Biochemist: The target is a helix-turn-helix transcriptional regulator from Bacteroides: MHDIVTQRLNQFLVEKNITYKELSGMILMSETSLCRKLTGSRSLDLHTLISIVACLPDVSSEWLLRGKGRVCNSSSSISSDVLVEELKMENNLLKRKIQVLQELLEFKMEKIRAENGNIKK

The starting design is a 94-residue minibinder: SETPAEAQARRNRGLDVLEAQLFEIQAPLREFRRQAQRGERELERMVAESGHSERRKRRLRRYNARAYNFMFRTVRESLEAAERSLALIAALRN

Modelled complex:
Amino acid sequence: MHDIVTQRLNQFLVEKNITYKELSGMILMSETSLCRKLTGSRSLDLHTLISIVACLPDVSSEWLLRGKGRVCNSSSSISSDVLVEELKMENNLLKRKIQVLQELLEFKMEKIRAENGNIKK
Amino acid sequence: SETPAEAQARRNRGLDVLEAQLFEIQAPLREFRRQAQRGERELERMVAESGHSERRKRRLRRYNARAYNFMFRTVRESLEAAERSLALIAALRN
């Protein structure tokens, strides 16, 4: 069972003669994982959808999400600008995640050492 | 007023900054993973060589495993997100 966005995406891939193998290579995802998401065995997550749209600039996001307008963009530049802003947000989230991980590791290592800490004595 | 060529040049300059930031992110994540792997091995060695009872050793191993599994999962997910972002950058440079 597919949601309507996945159905539209598959329609576009057929029309452009793009295989799941080719698309998986473009977005650096395993063919098996992509196939599961595009056949409905797994849900199509937002990050995967964004990756696909970034690699296929001709597909209209308006058509893909809302079913309105043309299947293909007349120009991809507006969609590209939106994807650049999304990348900025993702980079900022990753930076914060790394800060949290470094703090958590330091805290956890202190606690683990304390819990284990009389082993040598 | 911005031509398509000028728009692409602007995007490419922004993408260069983002790519550099992702490389700066990846190295600490990989080093964090290496440090965690070394720490896990060191703690297992200490537990194995300890004078603790087998019951206490099992409890320590469960505690250690839970802490390290969370950290490893989070690092893996973060590296995967960075790789996907780098793939998007490459795609947008056309």

How does it sit?

Structural biologist: Its two helices lie along a long target helix, covering target Val84, Leu87, Ile98, Leu101, Leu105 and Ile112, with salt bridges toward either end. All structures and outcomes here are computed, not measured, and may be mistaken.

Biochemist: With that as the baseline, what about histidine in place of binder Arg11 and isoleucine in place of Met71?

Structural biologist: The pair is predicted to be neutral. Binder positions 10 and 11 both lose salt bridges to target Asp81, while Ile71 keeps target Leu105 and adds Lys108. The baseline stays.

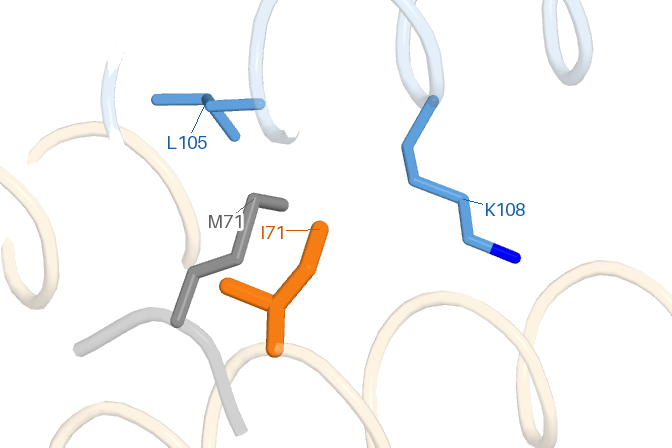
Isoleucine in place of binder Met71 near target Leu105 and Lys108, with the old side chain gray, the new orange and target residues blue. The close-ups each come from a single predicted structure, whose polar contacts are dashed; some don't hold up in repeat predictions, and the text doesn't count them.

Biochemist: And methionine in place of binder Arg11, with isoleucine in place of Leu43?

Structural biologist: The score is about level. Met11 gives up target Ser77 and Asp81 but still lies against Ser80 and Val84, and Ile43 preserves the hydrophobic contact with target Ile112.

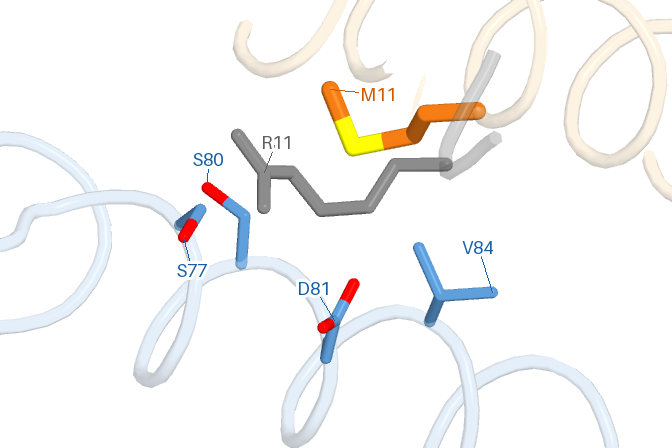
Methionine in place of binder Arg11, beside target Ser77, Ser80, Asp81 and Val84.

Biochemist: Tyrosine in place of binder Arg11, alone?

Structural biologist: It is predicted to bind far worse, with no reliable placement. Histidine and methionine forgo the salt bridge too, so the rigid, bulky ring may be the problem.

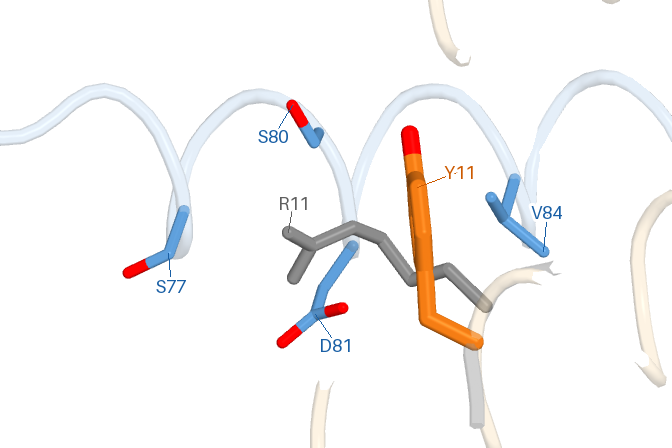
Tyrosine in place of binder Arg11, overlaid on the baseline pose near target Asp81 and Val84.

Biochemist: What about methionine in place of binder Ala87 and glutamate in place of Leu92?

Structural biologist: That is far inferior by the score, and its pose is uncertain. In the baseline, Ala87 meets target Leu28, and Leu92 meets target Ser80 and Leu83. Crowding or a partly buried charge could be responsible.

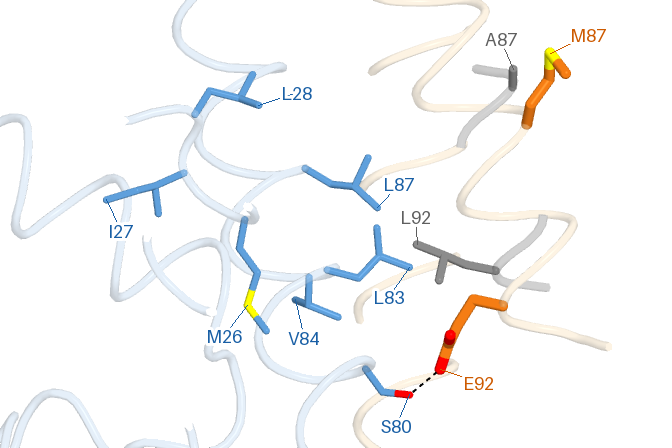
Glutamate in place of binder Leu92 and methionine in place of Ala87, with target Leu28, Ser80 and Leu83.

Biochemist: Glycine in place of binder Arg11, isoleucine in place of Phe70 and methionine in place of Arg84?

Structural biologist: Together they are predicted to be strongly deleterious. No dependable pose emerges, but the original side chains engage target Asp81, Leu104 and His47, respectively, so several losses may add up.

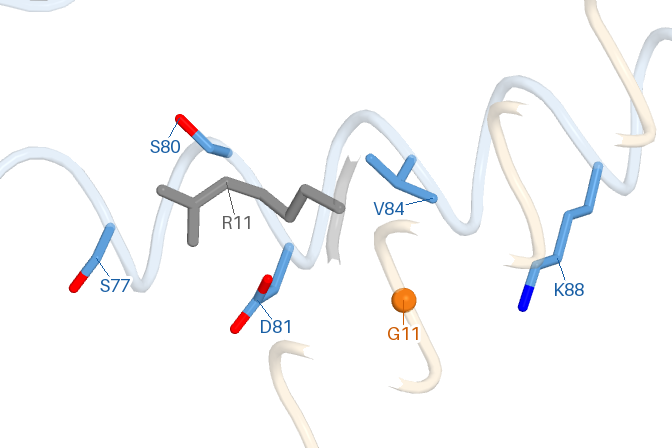
Glycine in place of binder Arg11, overlaid on the baseline pose near target Asp81 and Val84.

Biochemist: How about tryptophan in place of binder Arg84 and arginine in place of Ala91?

Structural biologist: This round is predicted to be neutral. The hydrogen bond to target His47 and a faint contact with Ala54 go, and neither new residue holds a contact, suggesting that bond is dispensable.

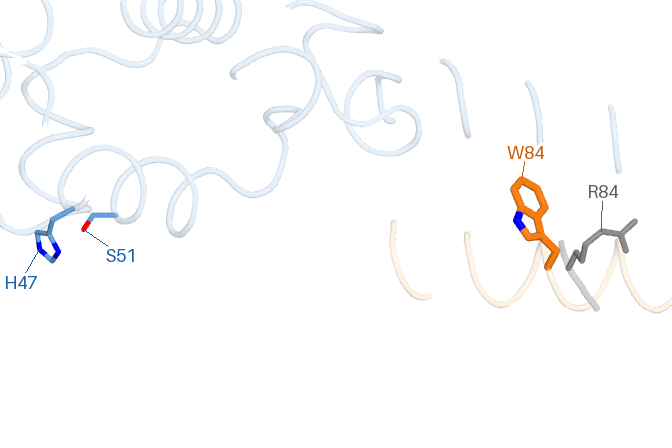
Tryptophan in place of binder Arg84, with target His47 and Ser51.

Biochemist: Threonine in place of binder Leu18, leucine in place of Glu83 and threonine in place of Arg84?

Structural biologist: Predicted binding is much worse, and the pose is unresolved. Binder Leu18 normally rests against target Leu87 and Lys88, which a shorter, polar threonine may cover poorly. Binder Glu83 only grazes target Leu28, but no change is isolated.

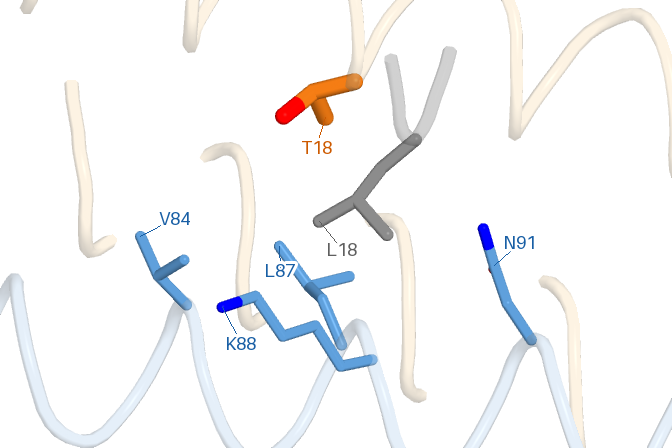
Threonine in place of binder Leu18, overlaid on the baseline pose near target Leu87, Lys88 and Asn91.

Biochemist: Methionine in place of binder Gln21, lysine in place of Arg56 and asparagine in place of Ser78?

Structural biologist: By the score, that is far inferior. Methionine cannot reproduce Gln21's hydrogen bond to target Asn91, whereas lysine might keep Arg56's bridge to target Glu115. Without a trustworthy pose, this remains inference.

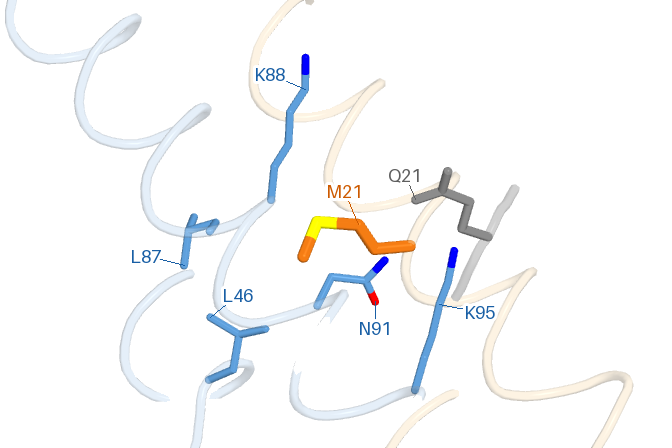
Methionine in place of binder Gln21, with target Asn91 and Lys95.

Biochemist: Tyrosine in place of binder Ala67, aspartate in place of Ser78 and tryptophan in place of Ala81?

Structural biologist: The set is predicted to be highly deleterious, leaving no convincing pose. The small originals skim target Lys108, Lys97 and Leu94, respectively, so there may be little room for large rings.

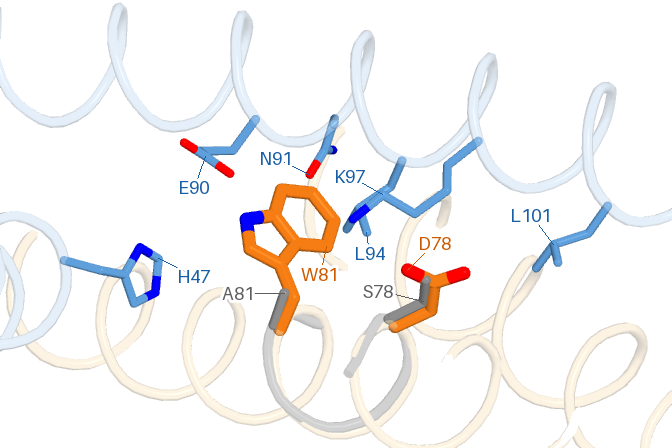
Tryptophan in place of binder Ala81 and aspartate in place of Ser78, overlaid on the baseline pose near target His47, Leu94 and Lys97.

Biochemist: Methionine in place of binder Arg11 again, now with isoleucine in place of Ala67?

Structural biologist: Predicted binding is essentially unchanged. Met11 retains target Val84, and Ile67 finds no lasting contact where alanine brushes target Lys108 and Ile112.

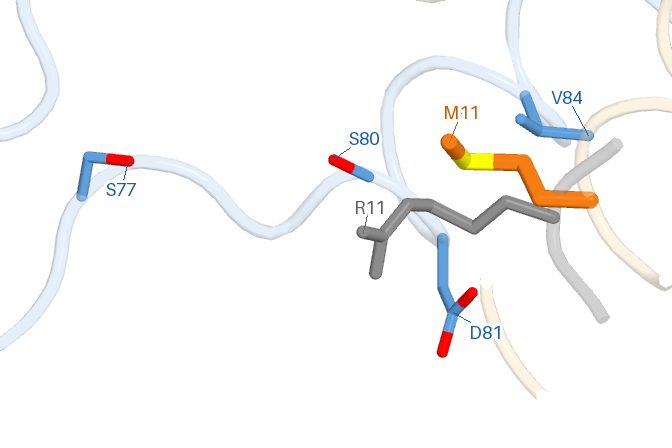
Methionine in place of binder Arg11, with target Ser80, Asp81 and Val84.

Biochemist: Aspartate in place of binder Leu18, tyrosine in place of Arg56 and leucine in place of Arg84?

Structural biologist: This variant is predicted to bind far worse and cannot be placed reliably. Aspartate would bring charge beside hydrophobic target Leu87, and tyrosine cannot form the salt bridge to target Glu115. Either could matter.

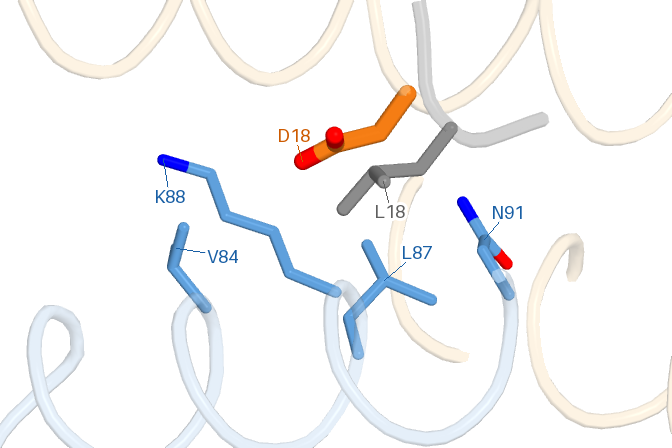
Aspartate in place of binder Leu18, with target Leu87, Lys88 and Asn91.

Biochemist: Histidine in place of binder Leu60?

Structural biologist: The change is predicted to be neutral. It trades contact with target Asn116 for Glu115 and Ile119, apparently an even exchange.

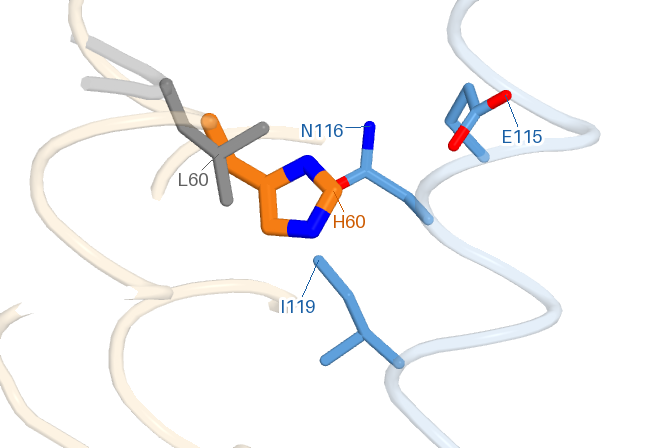
Histidine in place of binder Leu60, with target Glu115, Asn116 and Ile119.

Biochemist: Glutamate in place of binder Met46?

Structural biologist: The score hardly moves. Methionine only brushes target Ile119, while glutamate forms a salt bridge with target Lys120, perhaps too exposed to add much. The starting design remains the baseline.

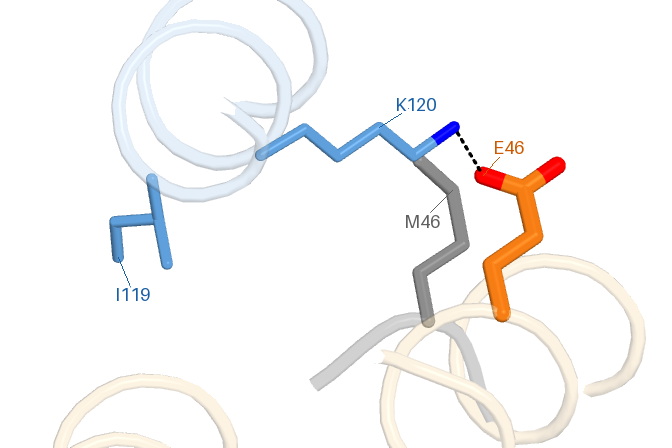
Glutamate in place of binder Met46, with target Ile119 and Lys120.

Biochemist: Glycine in place of binder Leu43 and glutamate in place of Tyr63?

Structural biologist: The pair is superior by the score and becomes the baseline. Both originals lean on target Ile112. Gly43 scarcely reaches it, Glu63 forms a salt bridge with target Lys111, and binder Glu42, Asn64 and Tyr68 gain target Met109, Lys108 and Leu105, respectively. Less bulk may let the helices settle differently, though neither change can be credited alone.

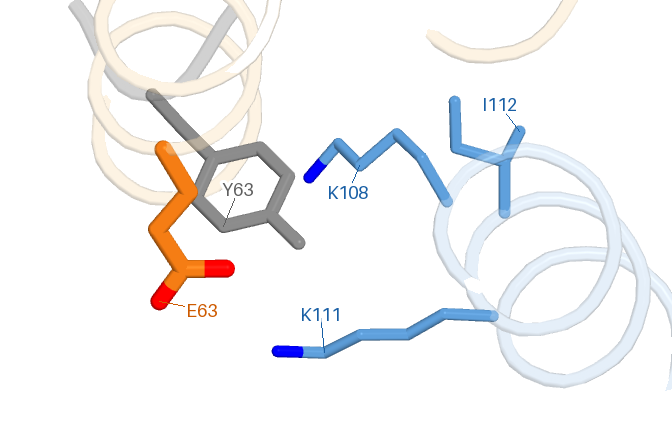
Glutamate in place of binder Tyr63, with target Lys108, Lys111 and Ile112.

Biochemist: Valine in place of binder Phe32?

Structural biologist: It is predicted to be beneficial and is carried forward. Valine keeps target Leu101 but releases Gln102 and Leu105, and binder Gln35 picks up the latter. Other contacts disappear, including binder Glu63's salt bridge, so the contacts don't readily explain the gain.

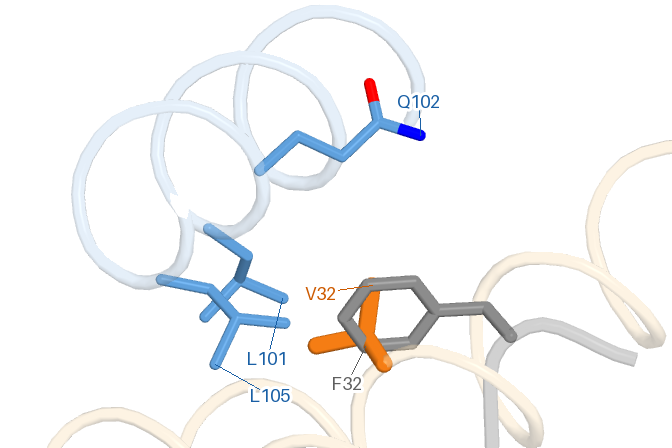
Valine in place of binder Phe32, with target Leu101, Gln102 and Leu105.

Biochemist: Valine in place of binder Gly14, phenylalanine in place of Val32 and phenylalanine in place of Tyr68?

Structural biologist: This combination is predicted to bind better and becomes the baseline. Val14 reaches target Val84, where glycine has no stable contact, and Phe32 regains target Gln102 and Leu105. Phe68 adds target Leu105 and Ile112 to tyrosine's contact with Lys108. Broader hydrophobic coverage plausibly helps, but the contributions cannot be separated.

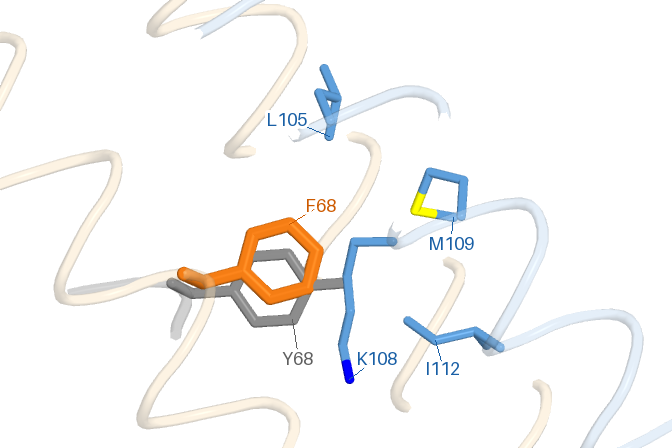
Phenylalanine in place of binder Tyr68, with target Leu105, Lys108 and Ile112.

Biochemist: Which design is best overall?

Structural biologist: That last one, which is far superior to the start by the score: SETPAEAQARRNRVLDVLEAQLFEIQAPLREFRRQAQRGEREGERMVAESGHSERRKRRLRRENARAFNFMFRTVRESLEAAERSLALIAALRN

It carries Val14, Gly43, Glu63 and Phe68, with Phe32 restored. Its interface is confidently modelled, although binder Glu63 now sits near the like charge of target Glu115.

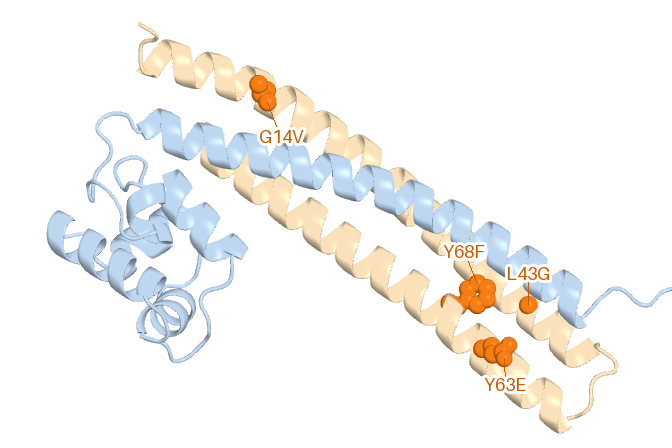
The final complex, with the target pale blue, the binder pale orange and side chains that differ from the start as orange spheres.

Biochemist: So what does this target want from a binder?

Structural biologist: The predictions favor hydrophobic coverage along its long helix. Binder Val14, Leu18, Leu88, Ile89 and Leu92 cover the stretch around target Leu83, Val84 and Leu87. Binder Ile25, Leu29, Phe32, Phe68, Phe70 and Met71 continue from target Leu94 to Ile112, while binder Gln21 and Asn64 supply hydrogen bonds to target Asn91 and Lys108.

On the binder, position 32 accepts valine or phenylalanine, and Gly43 with Glu63 is favored as a pair. Individual salt bridges seem to count for little. The predictions disfavor tyrosine at 11 and, less certainly because those changes come in groups, polar or charged residues at 18 and 92, methionine at 21, and large rings at 67 and 81.